# Replacements in an antibody Fv against KlcA

The target is the antirestriction protein KlcA from Escherichia coli.

Target sequence: MNTQDQPVTASLVAEAQRLDFLPTYFGPRLMMRGEALVYAWLRRLCERYNGAYWHYYTLSDGGFYLAPDLAERLEIEVDGNGFRGELSADAAGIVATLFALGQLAAEIAGTDAADALIDRYHFLRGFAAGHPEAAAIYRAID

Starting Fv, numbered sequentially along each chain: VH: QVQLVQSGAEVKKPGASVKVSCKAFGYDFDYYVIHWVRQAPGQGLEWVGWIFPPLGLTNYAQKFQGRVTMTRDTSISTAYMELSRLRSDDTAVYYCARAGSRRDPFAIWGQGTMVTVSS VL: DIQMTQSPSSVSASVGDRVTIACRASESIENELNWYQQRPGKAPQLLIYAASKLQSGVPSRFSGSGSGTDFTLTINSLQPEDFATYYCQQYYSGSWTFGGGTKLEIK

Here is the predicted structure of the unmutated complex.
Amino acid sequence: MNTQDQPVTASLVAEAQRLDFLPTYFGPRLMMRGEALVYAWLRRLCERYNGAYWHYYTLSDGGFYLAPDLAERLEIEVDGNGFRGELSADAAGIVATLFALGQLAAEIAGTDAADALIDRYHFLRGFAAGHPEAAAIYRAID
Amino acid sequence: QVQLVQSGAEVKKPGASVKVSCKAFGYDFDYYVIHWVRQAPGQGLEWVGWIFPPLGLTNYAQKFQGRVTMTRDTSISTAYMELSRLRSDDTAVYYCARAGSRRDPFAIWGQGTMVTVSS
Amino acid sequence: DIQMTQSPSSVSASVGDRVTIACRASESIENELNWYQQRPGKAPQLLIYAASKLQSGVPSRFSGSGSGTDFTLTINSLQPEDFATYYCQQYYSGSWTFGGGTKLEIK
């Protein structure tokens, strides 16, 4: 359902439901690589990032993202488009998840699993428009 | 209706670079990966790499790493492949291709761009 | 990378013959295999995806079978337009790899 009249909302995944999150959104074939790519992308984007606990978020339109549980703002640098700026950990997680989704989908392009990941990418990208840091997020993924 | 249209043939000298364009028509460019594949005369098909247009993310076959650059301009639904430091064995037809999907099961190849490298 | 081995490299056959072309992957690719036909001077055209599913507009004399590592393209009752080169291609990995091709020639 496209609910353009209703805002897309994010919900934190409770501890009891965490085990189902990655298989649900990445699928069982891709969940290990998908998770690894999210972490690797944040490490690539943020020199000082050295691991964290990660929160999982579901979106009401079927999107999702992961974000590190960090209080400090993260300095993000994107080599491909020249973006350099500070983002909250939540916004940095969205950016890392978008890059991971795009990369993973492209690695298996033409499969049903890739089609699902591309849809998740566009749902998350759409969610970012309502984020307080939308301008920075969009510059980072441009 | 749905098609990929490539730039015209190129003749280059060794050491030069070539940039081939691939313009998409009739579908949402941001929803599909573009692959580049080449074929030397009388030879088989060889994968060069892919680009994911929304992010400009790329992955290149190892033999082309350091010599190939893939870019895109999403405002005109166009992908580009640039190959530098050309050699005679880069003489080939270069294709862009989009895989099929459940959304659009028709797989699409561009018409090909002949690149001839001669001294 | 996933290696694709295609055999035979060429086949000489007559109109009306049945031809079988084999493709083997170096590791399981489930059913994520394409078959292409390429006529001289033309771009490859998809015949079969998911190992066995006919692309829209492809004649029913073409069929594909197999899963895992061993795959077959079969052409029943060859027509003059079928004399071309055929390639298998895995898309299990986005680092696409192709079989070496099978040139189907008129006897």
């Amino acid at each position: 359902m496209n609910t353009q009249d209703q805002p897309v909302t994010a919900s934190l995944v409770a501890e009891a439901q965490r085990l189902d999150f990655l298989p649900t959104y990445f699928g069982p074939r891709l969940m290990m690589r998908g998770e690894a790519l999210v972490y690797a992308w944040l490490r690539r984007l943020c020199e000082r990032y050295n691991g964290a606990y990660w929160h999982y978020y579901t979106l009401s339109d079927g999107g999702f993202y992961l974000a590190p549980d960090l209080a400090e703002r993260l300095e993000i640098e994107v080599d491909g488009n020249g973006f350099r700026g500070e983002l909250s950990a939540d916004a940095a997680g969205i950016v890392a998840t978008l890059f991971a989704l795009g990369q993973l989908a492209a690695e298996i392009a033409g499969t049903d699993a890739a089609d699902a990941l591309i849809d998740r990418y566009h749902f998350l990208r759409g969610f970012a428009a309502g984020h307080p840091e939308a301008a920075a997020i969009y510059r980072a993924i441009d | 209706q749905v098609q990929l249209v490539q730039s015209g043939a190129e003749v280059k000298k060794p050491g030069a670079s070539v940039k081939v364009s691939c313009k998409a028509f009739g579908y949402d460019f941001d929803y599909y990966v573009i692959h580049w594949v080449r074929q030397a005369p009388g030879q088989g098909l060889e994968w060069v790499g892919w680009i994911f247009p929304p992010l400009g993310l790329t992955n290149y076959a190892q033999k082309f790493q350091g010599r190939v650059t893939m870019t895109r301009d999403t405002s005109i639904s166009t992908a580009y492949m640039e190959l530098s430091r050309l050699r005679s064995d880069d003489t080939a037809v270069y294709y862009c291709a989009r895989a099929g999907s459940r959304r659009d099961p028709f797989a699409i190849w561009g018409q090909g761009t002949m690149v001839t490298v001669s001294s | 990378d996933i290696q694709m081995t295609q055999s035979p490299s060429s086949v000489s056959a007559s109109v009306g013959d049945r031809v079988t072309i084999a493709c083997r992957a170096s590791e399981s690719i489930e059913n994520e295999l394409n078959w292409y036909q390429q006529r001289p001077g033309k771009a490859p055209q998809l015949l079969i995806y998911a190992a066995s599913k006919l692309q829209s507009g492809v004649p029913s004399r073409f069929s594909g079978s197999g899963s895992g590592t061993d795959f077959t393209l079969t052409i029943n009752s060859l027509q003059p337009e079928d004399f071309a080169t055929y390639y298998c291609q895995q898309y299990y990995s986005g680092s696409w790899t192709f079989g070496g091709g099978t040139k189907l020639e008129i006897k």

Every structure and binding outcome here comes from prediction, and none has been measured.

## Heavy CDR-H2 and the surrounding loops

Q: Is the heavy Pro54Trp + heavy Arg103Tyr variant predicted to be a stronger binder?

A: No, it is predicted to be far weaker. Heavy Pro54 in CDR-H2 rests against target Tyr121, and heavy Arg103 in CDR-H3 forms a salt bridge with target Asp119. With both replaced, the Fv cannot be placed reliably. Either the lost charge pair or a reshaped loop could be responsible. The starting Fv remains the working design, on which each step builds until something improves on it.

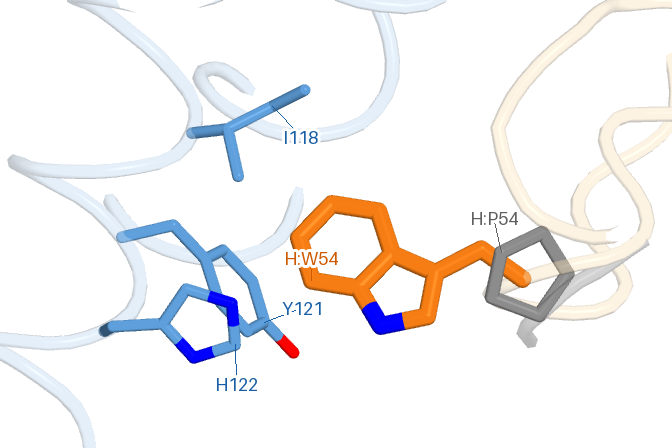
Heavy Pro54Trp, with the old side chain gray, the new one orange, and target Ile118, Tyr121 and His122 blue. In every panel, a dashed line is a polar contact in that particular model; a bond that most other predictions lack is treated as absent in the text.

Q: Does heavy Leu57Met + light Tyr91Ile raise predicted binding?

A: It doesn't; it lowers it. Heavy Leu57 lies against target Trp41, Phe99, Gly102 and Gln103, whereas methionine keeps only Trp41 and Gln103. In CDR-L3, light Ile91 holds target Gly110 but gives up the tyrosine's contact with Thr111. Thinner packing at either site may explain the drop, and neither replacement is kept.

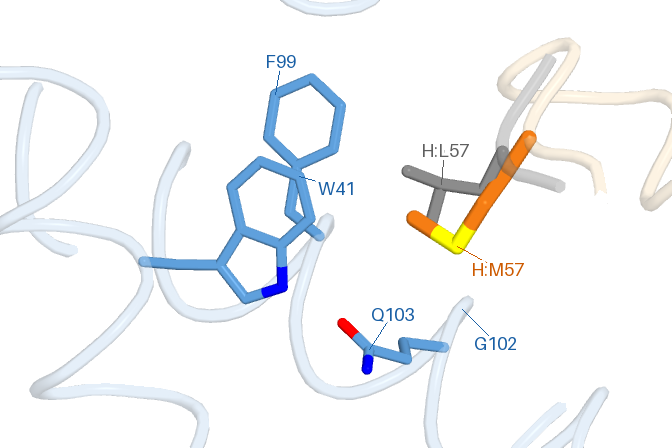
Heavy Leu57Met beside target Trp41, Phe99, Gly102 and Gln103.

Q: Is heavy Pro54Leu + light Glu32Ala worth synthesizing for tighter binding?

A: No, it is expected to bind far worse. Heavy Pro54 meets target Tyr121 and light Glu32 in CDR-L1 meets target Thr111, but the variant has no dependable pose. Leucine is hydrophobic yet cannot restrain the backbone as proline does, which may matter here.

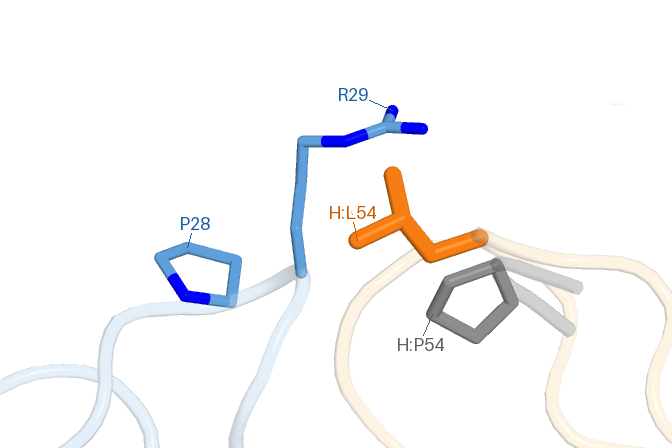
Heavy Pro54Leu with target Pro28 and Arg29.

Q: Does heavy Phe52Met + light Tyr92Asp reduce predicted affinity?

A: Yes, it seems to fall steeply. The heavy Phe52 ring sits against target Gly102 and Tyr121, while light Tyr92 only grazes target Arg29, Glu107 and Ile108. Afterward the binding geometry is uncertain. A flat ring may cover the helix at a glycine better than flexible methionine, and the new aspartate could also repel target Glu107.

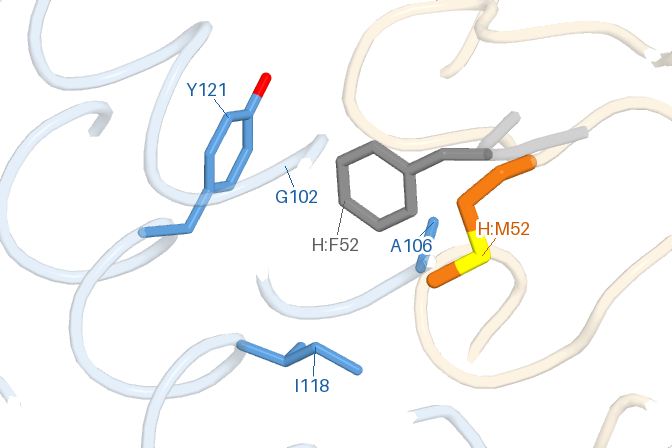
Heavy Phe52Met among target Gly102, Ala106, Ile118 and Tyr121.

Q: Does heavy Leu55Ile + light Ser95His retain, exceed or fall short of the working design's predicted binding?

A: It retains it. Heavy Ile55 keeps the leucine's contacts with target Phe99, Tyr121 and Ile141 and adds Leu98, so this hydrophobic patch appears to accept either isomer. Light position 95 makes no lasting contact before or after. Elsewhere, heavy Phe52 trades target Tyr121 for Ala106 and Ile118, and the light chain loses its packing against target Thr111. With no net gain, the pair is left behind.

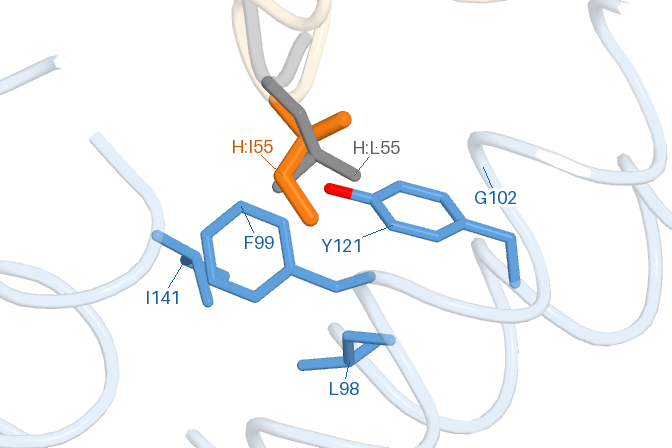
Heavy Leu55Ile with target Leu98, Phe99, Tyr121 and Ile141.

Q: Is heavy Tyr31Leu + heavy Phe52Ser modelled as a stronger binder?

A: No, as a much weaker one. Heavy Tyr31 in CDR-H1 covers target Ile118 and His122, next to where heavy Phe52 meets target Gly102 and Tyr121. Without the two rings, no trustworthy complex emerges. The loss of broad aromatic surface is a plausible cause, though this step cannot divide the blame.

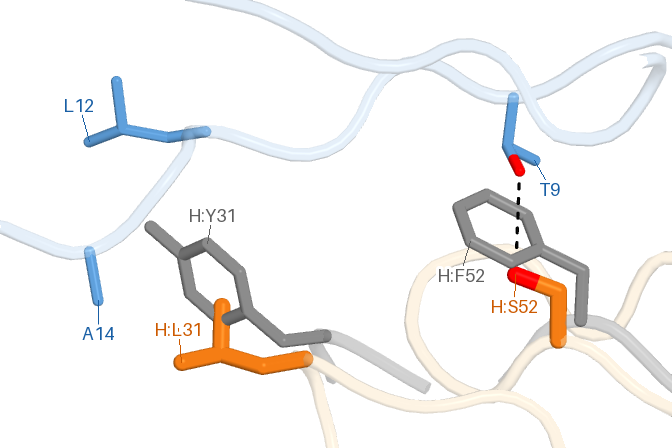
Heavy Tyr31Leu + heavy Phe52Ser with target Thr9, Leu12 and Ala14.

Q: Does heavy Pro54Val + light Tyr91Ile raise computed binding?

A: It doesn't; it lowers it sharply. The original residues touch target Tyr121 on the heavy side and target Gly110 and Thr111 on the light side, and the variant finds no convincing placement. Valine is close to proline in size, so loop shape may matter more than bulk, although light Tyr91Ile also appears in an earlier losing pair.

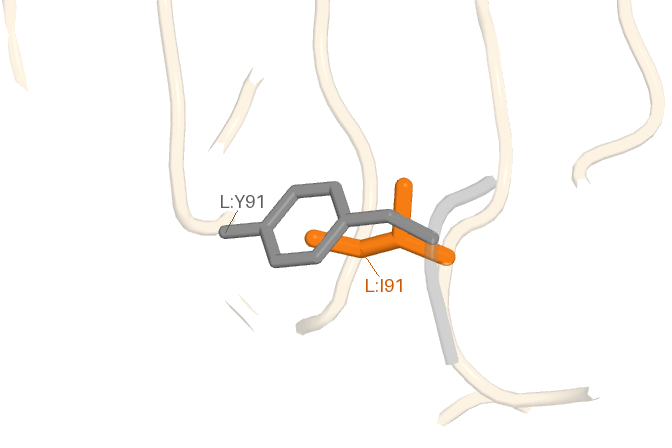
Light Tyr91Ile, with no target residue near enough to draw.

Q: If tighter binding is the goal, is heavy Pro54Phe + light Glu32Asp worth making?

A: No, it is predicted to bind far worse. A large ring replaces the proline against target Tyr121, and the acid beside target Thr111 shortens by one carbon. The resulting pose is too doubtful to read contacts from. Four different pairs that remove heavy Pro54 have now fared badly, which implicates the proline without isolating it.

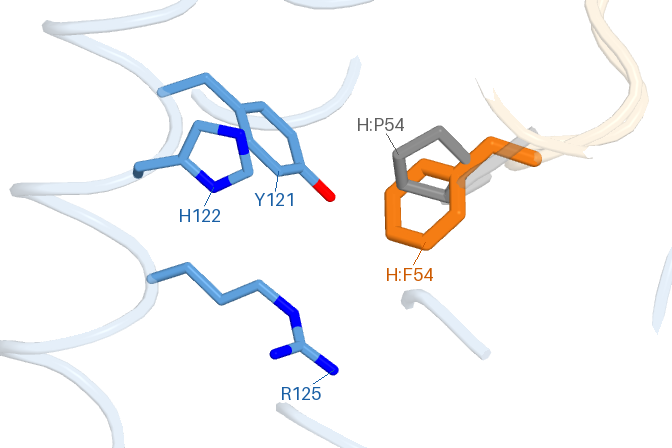
Heavy Pro54Phe near target Tyr121, His122 and Arg125.

Q: Does heavy Phe52Asn + light Tyr92Phe reduce modelled affinity?

A: Yes, by a wide margin. The Fv adopts a different pose: heavy Asn52 meets target Met32 instead of Gly102 and Tyr121, and light Phe92 lies on target Asn50 and Gly51 instead of skimming Arg29, Glu107 and Ile108. The light replacement removes only a hydroxyl, so exchanging the heavy ring for a small polar amide is the likelier cause.

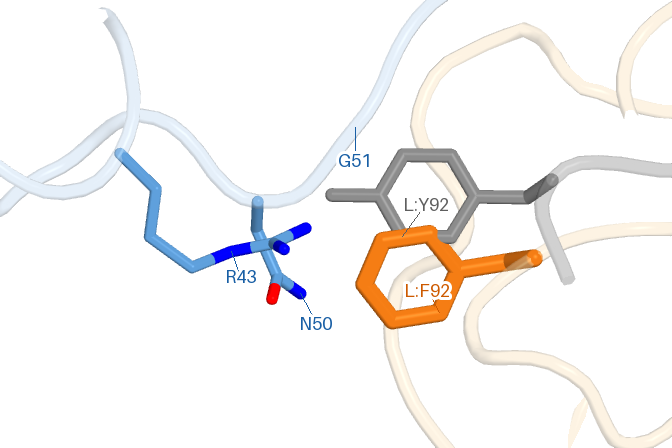
Light Tyr92Phe with target Arg43, Asn50 and Gly51.

## The light loops and the heavy hydrophobic contacts

Q: Does heavy Leu55Ile + light Trp96Ile match, beat or fall short of the working design in predicted binding?

A: It falls far short. Heavy Leu55 normally sits among target Phe99, Tyr121 and Ile141, and light Trp96 has no stable target contact, yet the variant cannot be positioned with confidence. Because heavy Leu55Ile is tolerated in another pair, suspicion falls on losing the tryptophan, which may support the binding loops from within the Fv.

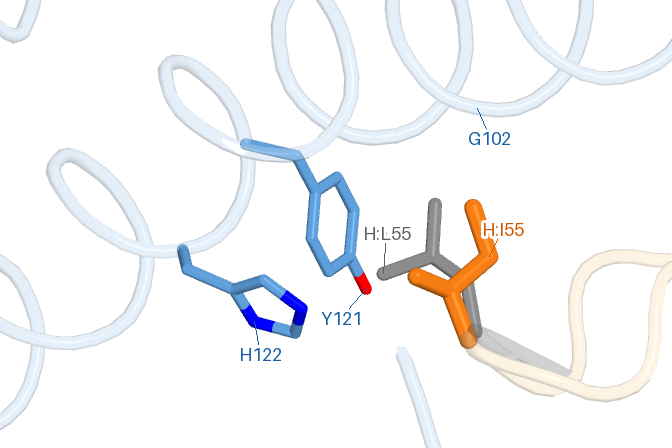
Heavy Leu55Ile with target Gly102, Tyr121 and His122.

Q: Is light Glu32Tyr + light Tyr92Leu predicted to bind more strongly?

A: Yes, far more strongly, and both replacements enter the working design. Light Tyr32 rests on target Thr111, as the glutamate does. Light Leu92 brushes target Glu107 and Ile108, and now Thr111 in place of Arg29, while light Tyr91 loses target Thr111. These small shifts do not explain so large a gain. Perhaps it helps to remove a negative charge near target Asp112 and give Thr111 a ring to lie against, but neither replacement is tested alone.

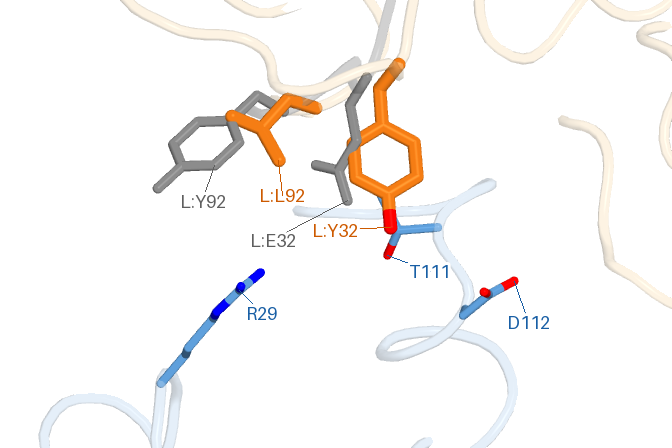
Light Glu32Tyr + light Tyr92Leu beside target Arg29, Thr111 and Asp112.

Q: Does heavy Tyr31Ile + heavy Leu57Thr raise predicted binding?

A: It doesn't; it lowers it greatly. Heavy Ile31 hardly reaches target Ile118 and His122, which the tyrosine covers. Heavy Thr57, smaller and more polar than leucine, keeps target Trp41 and exchanges Gln103 for Phe99.

Other contacts disappear too: the heavy Asp30 backbone hydrogen bond to target His122, heavy Pro54 against target Tyr121, and a salt bridge from light Glu30 to target Arg29. New hydrogen bonds from heavy Ser101 and Arg103 to target Asp115 apparently cannot compensate, and the pair is dropped.

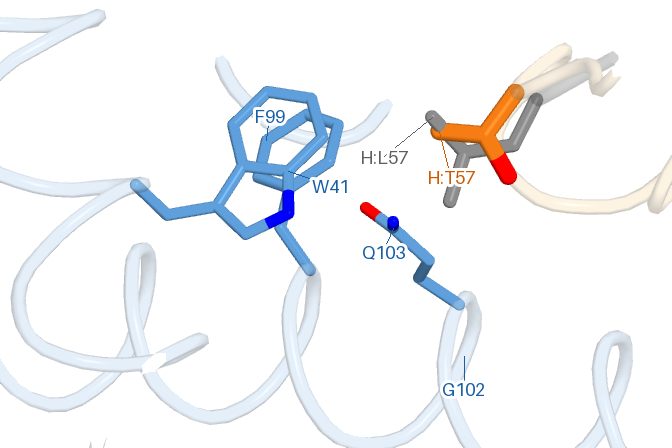
Heavy Leu57Thr beside target Trp41, Phe99, Gly102 and Gln103.

## Heavy CDR-H3 and its neighbors

Q: Is heavy Phe106Glu + light Ile29Val worth synthesizing for tighter binding?

A: Likely so, though the predicted gain is slight. Neither position, in CDR-H3 and CDR-L1 respectively, touches the target consistently before or after, so the contacts offer no explanation. An indirect effect on how the loops sit is possible. Both replacements join the working design.

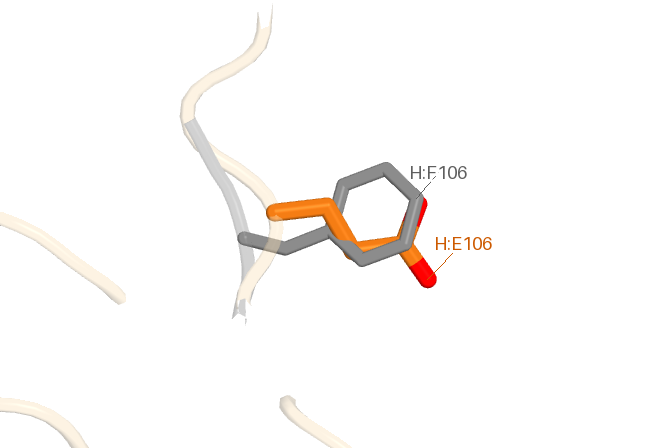
Heavy Phe106Glu, with no target residue within drawing range.

Q: Does heavy Ala99Asn reduce computed affinity?

A: No, affinity seems to increase, and the replacement is carried forward. The alanine only skims target Ala109 and Gly110, whereas asparagine settles against Ala109. Since this step changes one residue, the credit belongs to it. The longer, uncharged side chain probably closes a small gap beside this target loop.

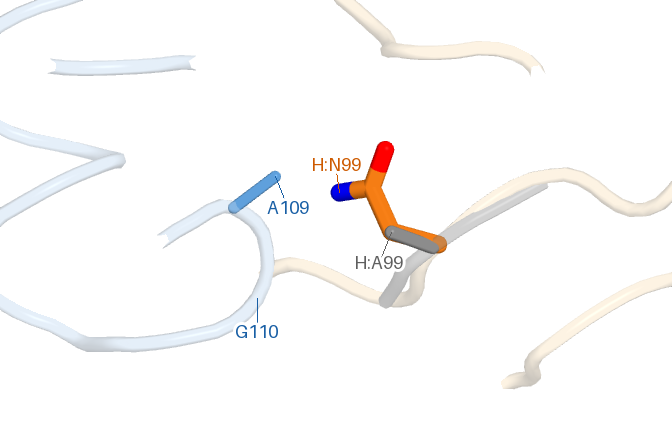
Heavy Ala99Asn next to target Ala109 and Gly110.

Q: Does heavy Phe52Trp + heavy Arg102Lys retain, exceed or fall short of the working design's expected binding?

A: It retains it. Heavy Trp52 keeps target Gly102 and Ile118 and swaps Tyr121 for Ala106. Heavy Lys102 preserves its backbone hydrogen bond to target Asp115 and adds packing and a salt bridge with target Asp112. These bring no clear benefit, so the pair is not adopted. Still, the contrast with methionine, serine and asparagine suggests that heavy position 52 needs an aromatic ring.

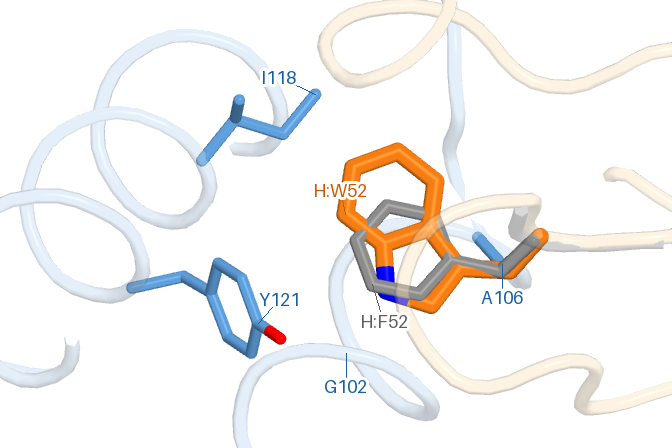
Heavy Phe52Trp among target Gly102, Ala106, Ile118 and Tyr121.

Q: Is heavy Asn99Asp + light Leu92Tyr predicted to be a stronger binder?

A: No, a weaker one, and the working design stands. Heavy Asp99 stays on target Ala109 and even adds a hydrogen bond to the Gly110 backbone. The restored light Tyr92 remains peripheral, grazing target Arg29 instead of Thr111. Meanwhile heavy Trp50 loses target Glu107, and heavy Phe52 loses target Ile118. A negative charge may be unwelcome along this acidic stretch, but the light reversal could also account for the decline.

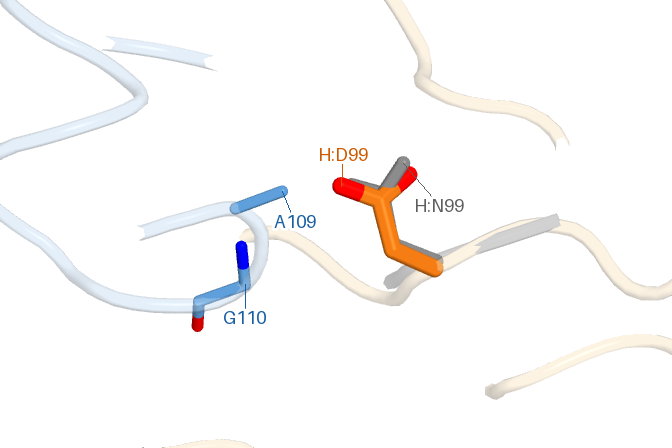
Heavy Asn99Asp next to target Ala109 and Gly110.

Q: Does heavy Gly100Ser raise modelled binding?

A: It doesn't; binding is flat. Serine, like glycine, makes only glancing contact with target Gly110, while heavy Arg102 gains a hydrogen bond to the backbone of target Asp112. There seems to be room for a small side chain but little for it to do, and glycine stays.

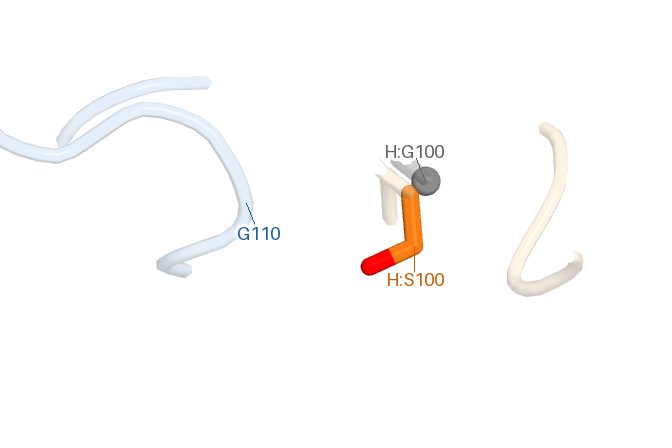
Heavy Gly100Ser near target Gly110.

## The target's Trp41 patch and Gly110 loop

Q: Is heavy Leu57Ile worth making for tighter binding?

A: Probably not; predicted binding looks unchanged. Isoleucine keeps the leucine's contacts with target Trp41, Phe99 and Gln103 and adds Gly102. Taken with the losing pairs containing methionine or threonine, this suggests that the patch suits a branched hydrocarbon of about this size. The working design keeps leucine.

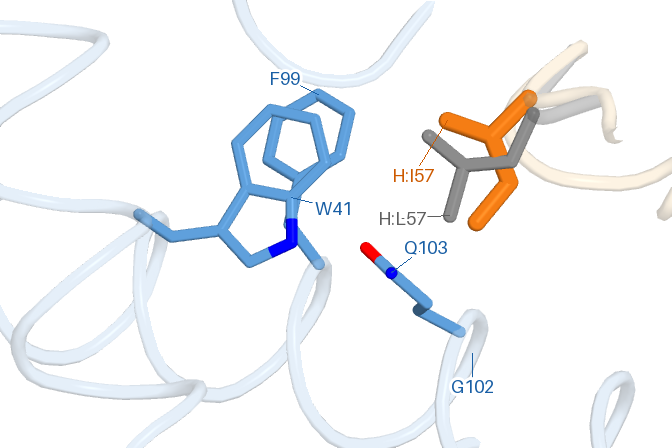
Heavy Leu57Ile beside target Trp41, Phe99, Gly102 and Gln103.

Q: Does heavy Arg102Lys + light Tyr91Ser reduce predicted affinity?

A: No, it seems steady. Heavy Lys102 maintains the hydrogen bond to target Asp115, understandably, since its backbone makes that bond. Light Ser91 gives up the ring's contact with target Gly110 and just reaches Ala109 and Thr111. Elsewhere, the heavy Pro54 backbone gains a hydrogen bond to target Arg125, and heavy Phe52 loses target Ile118. The light Tyr91 ring appears dispensable in this setting, but neither replacement is kept.

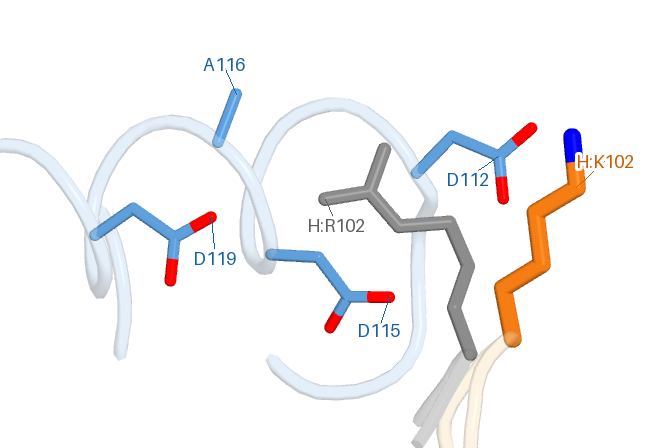
Heavy Arg102Lys with target Asp112, Asp115, Ala116 and Asp119.

## The whole interface

The best design carries heavy Ala99Asn + heavy Phe106Glu + light Ile29Val + light Glu32Tyr + light Tyr92Leu. It is predicted to bind far better than the starting Fv, with a confidently modelled interface.

Final sequence: VH: QVQLVQSGAEVKKPGASVKVSCKAFGYDFDYYVIHWVRQAPGQGLEWVGWIFPPLGLTNYAQKFQGRVTMTRDTSISTAYMELSRLRSDDTAVYYCARNGSRRDPEAIWGQGTMVTVSS VL: DIQMTQSPSSVSASVGDRVTIACRASESVENYLNWYQQRPGKAPQLLIYAASKLQSGVPSRFSGSGSGTDFTLTINSLQPEDFATYYCQQYLSGSWTFGGGTKLEIK

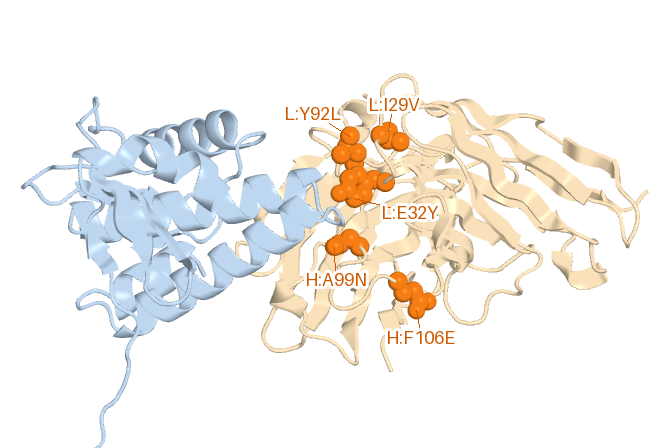
The final complex, with KlcA pale blue, the Fv pale orange, and side chains that differ from the start as orange spheres.

The predictions favor a hydrophobic heavy-chain surface laid across the KlcA helices. It has tyrosine at heavy 31 against target Ile118 and His122, an aromatic ring at heavy 52 over target Gly102, and proline at heavy 54 against target Tyr121. Leucine or isoleucine suits heavy 55 and 57, around target Phe99. Heavy Val33 and Trp50 add packing on target Ala106, and the backbones of heavy Asp30 and light Gly94 supply hydrogen bonds, though none of these four is varied.

Along the target loop from Ala109 to Thr111, the predictions favor uncharged partners: asparagine at heavy 99, and tyrosine at light 32 together with leucine at light 92. Heavy 102 can reach target Asp115 through its backbone as either arginine or lysine.

They argue against replacing heavy Pro54, removing the rings at heavy 31, heavy 52 or light 96, and placing acids at heavy 99 or light 92, although each of these warnings rests on paired replacements. They also caution against trusting an added contact alone, since several variants gain a hydrogen bond or salt bridge with no rise in predicted binding.